# Designing a nanobody against proteasome assembly chaperone 3

The target was proteasome assembly chaperone 3 from Baetidae, a mayfly family; the sequence may represent only one domain.

Target sequence: MIGRGKLSSRTTADVKLNSIMIDDSIEPTTVNKPTKKQENGVIFSKPINGLHTDFFINSYTDRYFIIITQTGSIGTLLSVEKDTTRVEKEVAEVYTIKVLLGKDEEDVHTAARFLAGQLDLPKPILFSFCVKDLGINVLKSILQTLKEHLN

The binder was a 125-residue nanobody (VHH), numbered sequentially here rather than by an antibody scheme.

Starting binder: QVQLVESGGGSVQAGGSLRLSCAASGSISSIALMGWFRQAPGKEREGVAALEPGGGLTYYANSVKGRFTVSLDNAKNTVYLQMNSLKPEDTALYYCAALTVSDGGTGGGDPKLYWGQGTQVTVSA

This is the structural model for those sequences.
Amino acid sequence: MIGRGKLSSRTTADVKLNSIMIDDSIEPTTVNKPTKKQENGVIFSKPINGLHTDFFINSYTDRYFIIITQTGSIGTLLSVEKDTTRVEKEVAEVYTIKVLLGKDEEDVHTAARFLAGQLDLPKPILFSFCVKDLGINVLKSILQTLKEHLN
Amino acid sequence: QVQLVESGGGSVQAGGSLRLSCAASGSISSIALMGWFRQAPGKEREGVAALEPGGGLTYYANSVKGRFTVSLDNAKNTVYLQMNSLKPEDTALYYCAALTVSDGGTGGGDPKLYWGQGTQVTVSA
């Protein structure tokens, strides 16, 4: 079953996943559920720099998946992970960014480093950006919005 | 570790309908997002529609909202794109894509995006 990891909390002992699967074991499909899909993530909308912007935030066992779209489409997908490494006998933190889809340009790298660094989440982040302008004022607004919903 | 096989492309007159299929196999339990992209000659590849397995959420390009529907049949591990009211501007090579993330407690590998080979859709006036 595609995606049967189910985002449900049962994929790890204490994880609060809300989806369901086939075992062999599991599966309920959401096709027949009347319930809104709010249990696996947070969905909301807010204007950013005057443009309607949809946010979806979901936490998987190993990382966050954060979608920020002004078009209702998926955009640039990229993974951000903070690495601890040694440089000249010092421990340093660097961000490893891998663009999975979309333009591999400096604006998405800068956005990813800025947001990840300021959010300081305990797991890596997978971003999907479909945002018209990733300038610093937009990024600060996105950051503030994410902080309000991630704590 | 995920294989995607598209089918259902073809030629149709404007106003017609087609249904694309994408069968997924391999390590499919790790798929977090699955959907359709298209590329017309001389243009950049663009997202068309996507869905989150198990979540029911769907995403559509503005140019296809109301005309295209993405859906998932978990029993067949197949994602569909129902395309209605087709226009010549929908002519493109359509790709299925799947994004995997780890969903286990042991720490997974890096997220990865898998692509099918593409299926051609041609809409004549």
């Amino acid at each position: 079953m595609i995606g049967r990891g189910k985002l449900s909390s049962r994929t790890t002992a204490d994880v609060k996943l809300n989806s369901i699967m086939i075992d062999d074991s599991i599966e309920p499909t959401t096709v027949n559920k009347p319930t809104k899909k709010q249990e696996n993530g947070v969905i909301f909308s807010k204007p950013i720099n005057g443009l309607h912007t949809d946010f979806f935030i979901n936490s998987y066992t190993d990382r966050y998946f954060i979608i920020i779209t002004q078009t209702g489409s998926i955009g640039t997908l990229l993974s951000v992970e903070k690495d601890t490494t040694r440089v000249e006998k010092e421990v340093a933190e660097v961000y490893t960014i891998k663009v999975l889809l979309g333009k591999d340009e400096e604006d998405v790298h800068t956005a990813a480093r800025f947001l990840a660094g300021q959010l300081d989440l305990p797991k890596p982040i997978l971003f999907s950006f479909c945002v018209k302008d990733l300038g610093i004022n937009v990024l600060k607004s996105i950051l503030q919005t994410l902080k309000e919903h991630l704590n | 570790q995920v294989q995607l096989v598209e089918s259902g492309g073809g030629s149709v007159q404007a106003g017609g309908s087609l249904r694309l299929s994408c069968a997924a196999s391999g390590s499919i339990s790790s798929i977090a997002l699955m959907g359709w992209f298209r590329q017309a000659p001389g243009k950049e590849r663009e997202g068309v529609a996507a869905l989150e397995p198990g979540g029911g959420l769907t995403y559509y390009a503005n140019s296809v909202k109301g005309r295209f529907t993405v859906s998932l049949d978990n029993a067949k591990n197949t994602v569909y794109l129902q395309m209605n009211s087709l226009k010549p501007e929908d002519t493109a090579l359509y790709y299925c894509a799947a994004l995997t993330v780890s969903d286990g407690g042991t720490g997974g590998g890096d997220p990865k995006l898998y692509w099918g080979q593409g299926t051609q859709v041609t809409v004549s006036a």

All structures and outcomes were computed, and none was measured experimentally.

The site was a largely hydrophobic surface of strands and adjoining loops. Initially, the binder's CDR1 loop touched target Tyr60 and Phe65, CDR2 covered target Ile43, Phe56, Ile67 and Ile74, and CDR3 reached target Asp62, Arg63, Leu77 and Leu126. The binder's framework also met target Gly72 and Leu101.

Each mutant was compared with its parent, the best design so far. Edits always refer to the binder.

## 1. p.Asp103Leu

Asp103, in the binder's CDR3, only grazed target Tyr60 and Thr61. The mutant bearing p.Asp103Leu was predicted to bind worse than the parent, and was dropped.

No reliable pose emerged, so the leucine's contacts could not be read. The aspartate's faint contacts did not explain the decline.

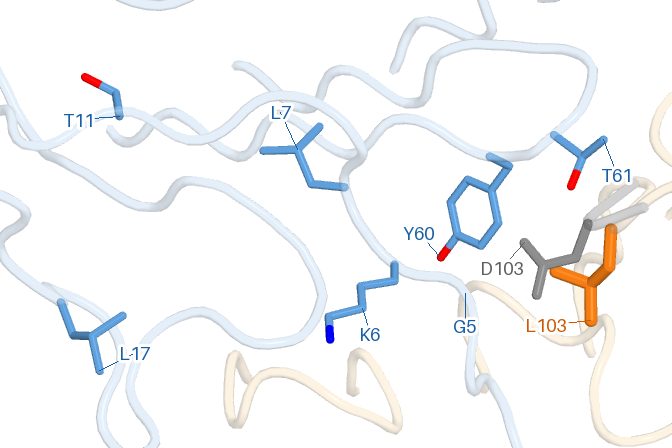
Close-up of p.Asp103Leu near target Tyr60 and Thr61, with the old side chain gray, the new one orange and target residues blue. Throughout, dashed lines are the polar contacts of just the one model drawn; some don't hold up in repeat predictions, and the text doesn't count them.

## 2. p.Glu52Met

The edit p.Glu52Met replaced a CDR2 glutamate that lay against target Phe56. The predicted outcome for binding was an improvement, and this mutant became the parent.

Met52 also rested on target Phe56. The pose shifted, separating binder Ala32 from target Tyr60 and binder Leu33 from target Phe65. Burying a carboxylate costs hydration, so an uncharged, nonpolar side chain probably suited this aromatic patch better.

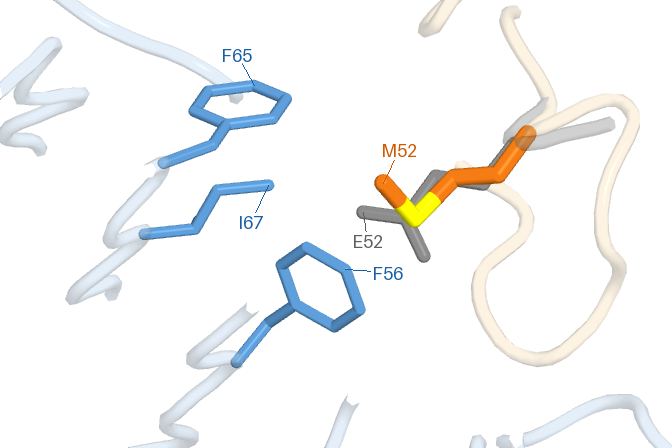
Close-up of p.Glu52Met with target Phe56, Phe65 and Ile67, the old binder laid onto the new pose.

## 3. p.Met52Leu/p.Gly55Gln

In the binder's CDR2, Met52 contacted target Phe56, while Gly55 had no stable partner. The pair p.Met52Leu/p.Gly55Gln was computed to be favorable for binding, and both edits were carried forward.

Leu52 touched target Ile67 as well as Phe56, and Gln55 also leaned on that phenylalanine. In the adjusted pose, binder Lys65 hydrogen-bonded to the backbone of target Thr71. Fuller coverage of the hydrophobic patch may have helped, but neither edit was tested alone.

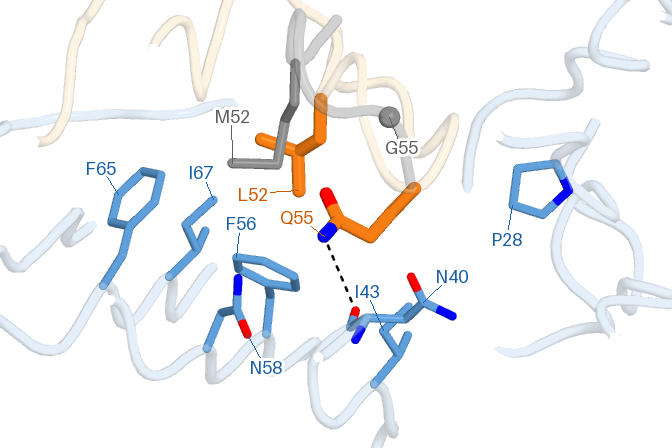
Close-up of p.Met52Leu/p.Gly55Gln with target Ile43, Phe56, Phe65 and Ile67.

## 4. p.Gln55Ser/p.Ser102Arg

Binder Gln55 lay on target Phe56, and Ser102 in CDR3 touched and hydrogen-bonded to target Asp62. The mutant carrying p.Gln55Ser/p.Ser102Arg was expected to bind about as well as the parent, which was retained.

Ser55 only brushed target Ile43 and Phe56. Arg102 hardly reached target Asp62 and formed no salt bridge, despite their opposite charges. The pose moved, and a salt bridge between binder Glu44 and target Lys103 disappeared. Apparently the lost contacts were dispensable, unless something offset them.

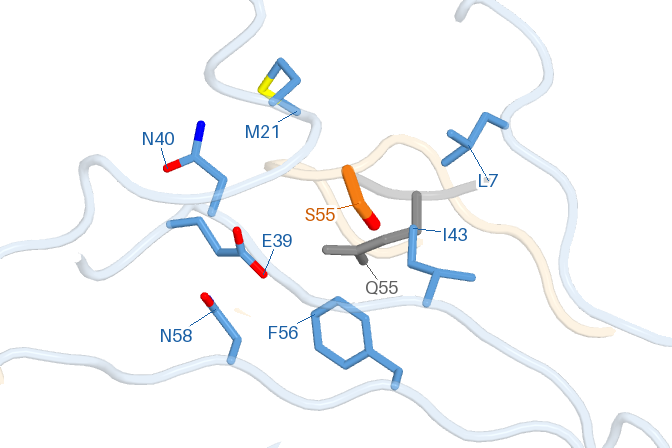
Close-up of p.Gln55Ser with target Asn40, Ile43 and Phe56.

## 5. p.Gln55Gly/p.Leu57Ser

The edits p.Gln55Gly/p.Leu57Ser shortened two CDR2 side chains, both touching target Phe56, with Leu57 also on target Ile43. Predicted binding was essentially unchanged, and the parent stayed.

Gly55 skimmed target Gln38, and Ser57 skimmed target Ile43. Binder Leu52 lost target Ile67 and the Glu44 salt bridge broke, but binder Leu33 regained target Phe65. The binder may have compensated by settling differently.

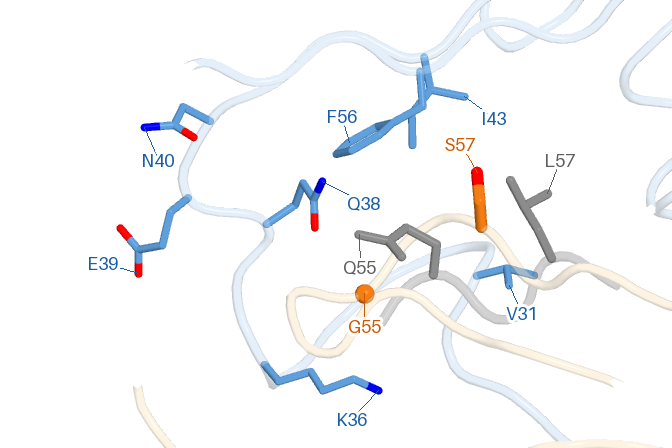
Close-up of p.Gln55Gly/p.Leu57Ser with target Gln38, Ile43 and Phe56.

## 6. p.Leu113Val

Leu113, near the end of the binder's CDR3, sat against target Leu101. The edit p.Leu113Val was modelled as neutral for binding and was not kept.

After a shift in pose, Val113 touched both target Leu100 and Leu101. The smaller side chain preserved a hydrophobic match, which was probably sufficient here.

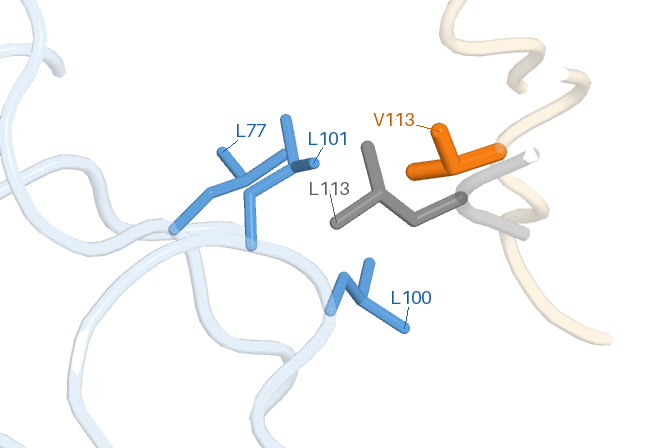
Close-up of p.Leu113Val with target Leu77, Leu100 and Leu101.

## 7. p.Gly54Phe

Gly54, in the binder's CDR2, made no lasting contact with the target. With p.Gly54Phe, the binder was predicted to hold about as well as the parent, which remained in place.

The pose shifted and the new ring lay against target Asn40. A polar loop residue offers little hydrophobic surface, which may be why the added contact brought no gain.

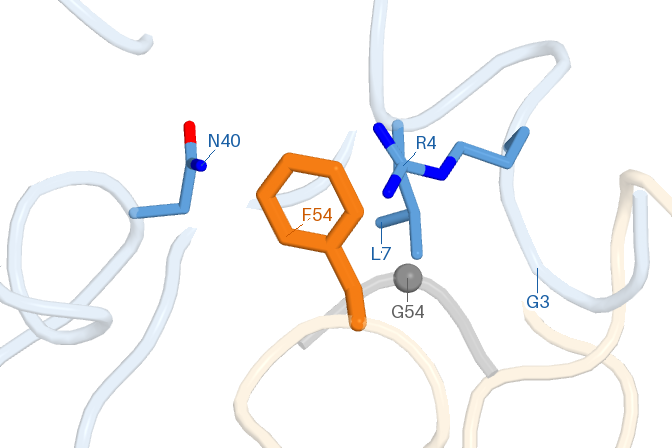
Close-up of p.Gly54Phe with target Arg4, Leu7 and Asn40.

## 8. p.Leu57Ser

The edit p.Leu57Ser, now made alone, replaced the CDR2 leucine on target Ile43 and Phe56. The computed outcome for binding was no real change, so the leucine stayed.

As in mutant 5, Ser57 only grazed target Ile43, binder Leu52 left target Ile67, and binder Leu33 met target Phe65. This rearrangement therefore did not require the edit at 55, and it may have traded one hydrophobic contact for another.

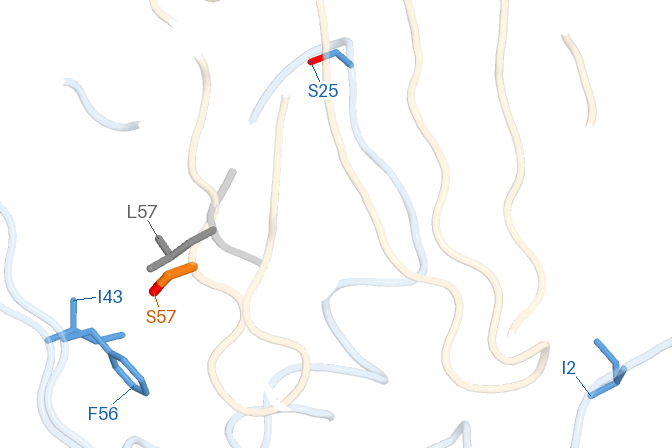
Close-up of p.Leu57Ser with target Ile43 and Phe56.

## 9. p.Leu52Ile/p.Pro111Glu

Binder Leu52 covered target Phe56 and Ile67, while Pro111 in CDR3 rested on target Arg63 and Leu126. Together, p.Leu52Ile/p.Pro111Glu were predicted to be neutral for binding, and neither was adopted.

Ile52 kept the leucine's partners. Glu111 touched target Leu100, formed a salt bridge with target Arg63 and hydrogen-bonded to target Ser79. However, the shifted pose lacked the salt bridges from binder Glu44 to target Lys103 and from binder Asp110 to target Lys98. Polar gains and losses may have cancelled.

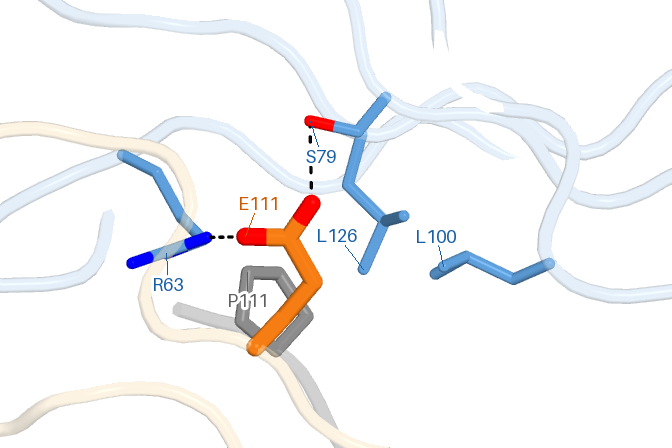
Close-up of p.Pro111Glu with target Arg63, Ser79, Leu100 and Leu126.

## 10. p.Thr58Ser/p.Asp110Gly

Binder Thr58, in CDR2, lightly touched target Asn18. Binder Asp110, in CDR3, paired with target Lys98 but also sat near the like-charged target Glu81. The p.Thr58Ser/p.Asp110Gly mutant was expected to bind much like the parent and was set aside.

In the shifted pose, Ser58 had no consistent partner and Gly110 just reached target Arg63. Removing the aspartate eliminated an attraction and a repulsion together, plausibly with little net effect.

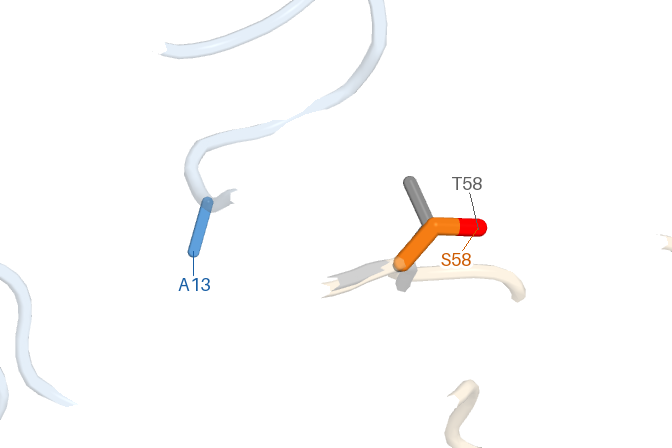
Close-up of p.Thr58Ser with target Ala13, the old binder laid onto the new pose.

## 11. p.Gln55Glu

The edit p.Gln55Glu put a negative charge on the CDR2 residue lying against target Phe56. Modelled binding stayed about level, and the parent was kept.

Glu55 contacted target Ile43 and Phe56. As the pose moved, binder Asn74 met target Met1 and the Glu44 salt bridge was lost. Glutamate was thus tolerated at 55 although replacing it at 52 had helped, perhaps because 55 lay nearer the solvent.

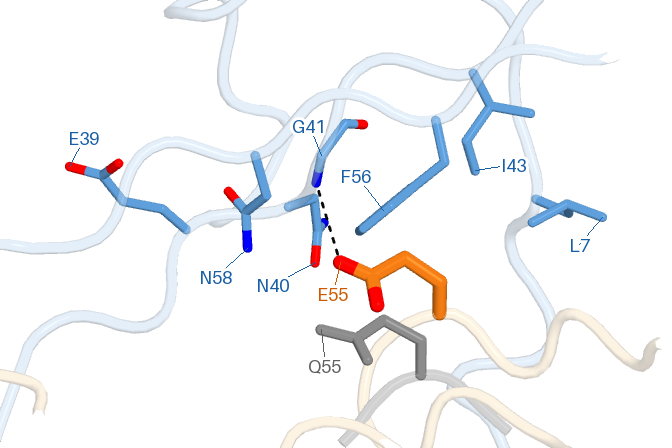
Close-up of p.Gln55Glu with target Asn40, Ile43 and Phe56.

## 12. p.Ala32Ile/p.Pro53Thr

In this parent, Ala32 of CDR1 touched target Tyr60 and Phe65, while Pro53 of CDR2 had no regular contact. The combination p.Ala32Ile/p.Pro53Thr was predicted to favor binding and became the new parent.

Ile32 lay against the same aromatic rings, Thr53 brushed target Leu17, and a pose shift brought binder Leu52 onto target Phe65. Isoleucine may have filled the space better, or losing the proline may have let CDR2 settle. Their contributions could not be separated.

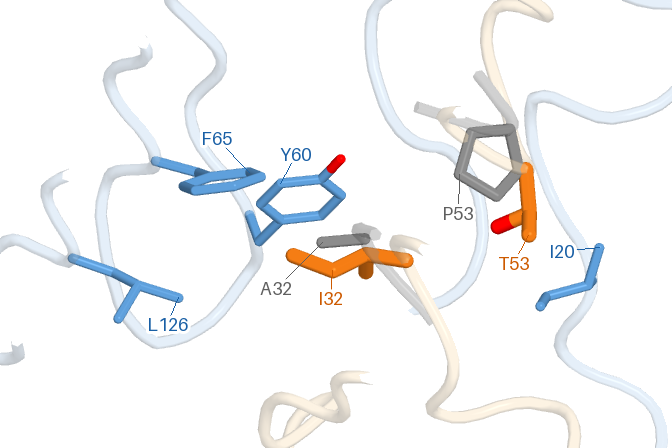
Close-up of p.Ala32Ile/p.Pro53Thr with target Ile20, Tyr60, Phe65 and Leu126.

## 13. p.Ser29Met/p.Gly54Asp

Binder Ser29, in CDR1, lacked a stable contact, and binder Gly54 only skimmed target Asp14. The mutant bearing p.Ser29Met/p.Gly54Asp was computed to bind about as well as the parent and was not pursued.

The pose shifted, with Met29 grazing target Arg4 and Asp54 making faint contacts with the target's N-terminal segment, Asn40 and Tyr60. Such glancing encounters probably buried too little surface to matter.

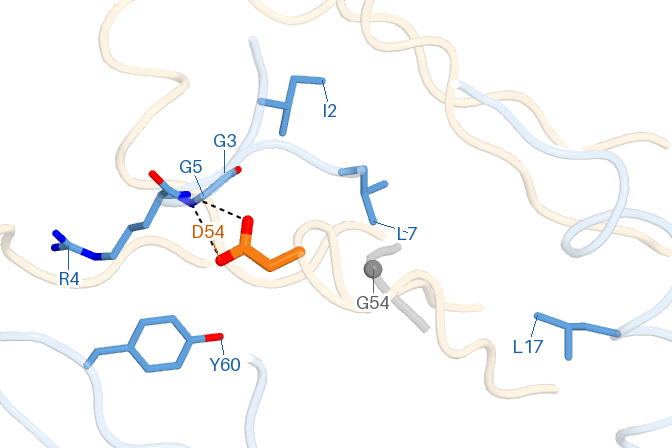
Close-up of p.Gly54Asp with target Ile2, Arg4, Leu7 and Tyr60.

## 14. p.Asp103Pro/p.Gly104Arg

The edits p.Asp103Pro/p.Gly104Arg altered CDR3 neighbors that both lightly touched target Thr61, with Asp103 also grazing target Lys36. The predicted outcome for binding was little change, and the parent stood.

Neither new residue held a contact in the shifted pose, suggesting that this stretch contributed little directly. Aspartate was evidently not essential at 103 in this background, so its loss alone was a doubtful explanation for mutant 1.

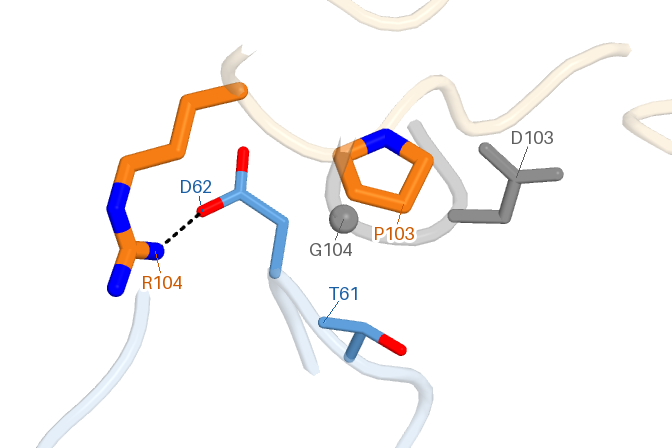
Close-up of p.Asp103Pro/p.Gly104Arg with target Thr61 and Asp62, the old binder laid onto the new pose.

## 15. p.Ser29Phe/p.Pro111Met

Binder Ser29 had no steady partner, whereas binder Pro111 now nestled against target Arg63, Ser79 and Leu126. The pair p.Ser29Phe/p.Pro111Met was predicted to be strongly unfavorable for binding and was discarded.

The binder adopted a different pose. Phe29 found no stable contact, and Met111 touched target Arg63, Leu100 and Leu126. Methionine may have fitted poorly where the compact proline had sat, but the phenylalanine could also have been responsible. Losing proline was not a sufficient explanation, since mutant 9 had tolerated glutamate there.

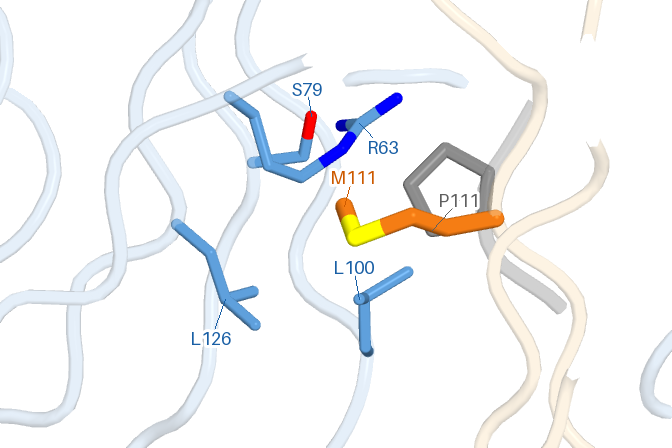
Close-up of p.Pro111Met with target Arg63, Ser79, Leu100 and Leu126.

## 16. p.Pro111Tyr/p.Thr53Phe

Binder Pro111 rested on target Arg63, Ser79 and Leu126, and binder Thr53 only brushed target Leu17. The mutant carrying p.Pro111Tyr/p.Thr53Phe was expected to bind far worse than the parent and was also discarded.

No dependable pose was obtained, leaving the new contacts unknown. Crowding at 111 would be consistent with mutant 15, but an aromatic ring at 53 might equally have disturbed CDR2.

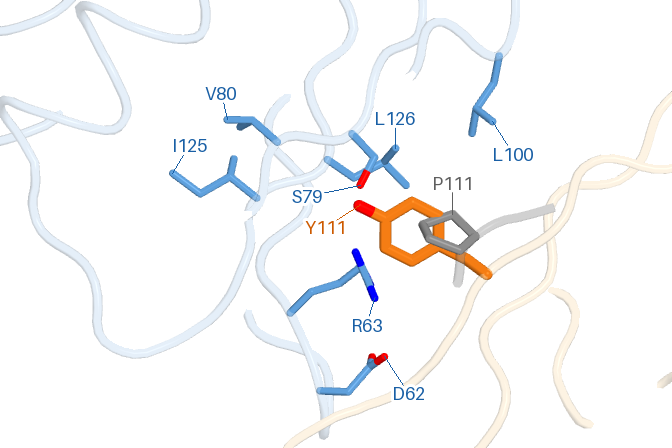
Close-up of p.Pro111Tyr with target Arg63, Ser79 and Leu126, the mutant laid onto the parent's pose.

## The best design and what the target wanted

The overall best was mutant 12, which differed from the start by p.Ala32Ile/p.Glu52Leu/p.Pro53Thr/p.Gly55Gln. Its predicted binding was far better than the starting binder's, and its interface was modelled with confidence.

Final binder: QVQLVESGGGSVQAGGSLRLSCAASGSISSIILMGWFRQAPGKEREGVAALLTGQGLTYYANSVKGRFTVSLDNAKNTVYLQMNSLKPEDTALYYCAALTVSDGGTGGGDPKLYWGQGTQVTVSA

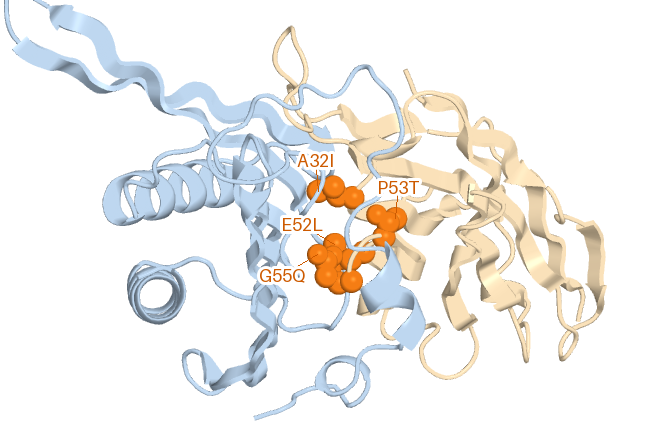
The final complex, with the target pale blue, the binder pale orange and side chains that differ from the start as orange spheres.

The predictions favored aliphatic side chains over the target's aromatic patch. The clearest case was binder position 52, facing target Phe56, Phe65 and Ile67: methionine improved on glutamate, and leucine and isoleucine both served in later designs. Ile32, on target Tyr60 and Phe65, was favored jointly with Thr53.

Several unedited binder residues also carried the modelled interface, although their importance went untested. Tyr59 covered target Ile67 and Ile74, and Tyr60 made a backbone hydrogen bond with target Gly72. Leu99 lay on target Phe65, Leu77 and Leu126, and Val101 on target Tyr60 and Arg63. Phe37 and Trp115 met target Leu101, alongside position 113, where leucine or valine sufficed.

Binder positions 54, 55 and 57 accepted varied chemistry, and swapping salt bridges brought no predicted gain. The predictions favored keeping proline at 111, with glutamate tolerated. They argued against glutamate at 52, leucine at 103, and a large hydrophobic residue at 111 combined with phenylalanine at 29 or 53.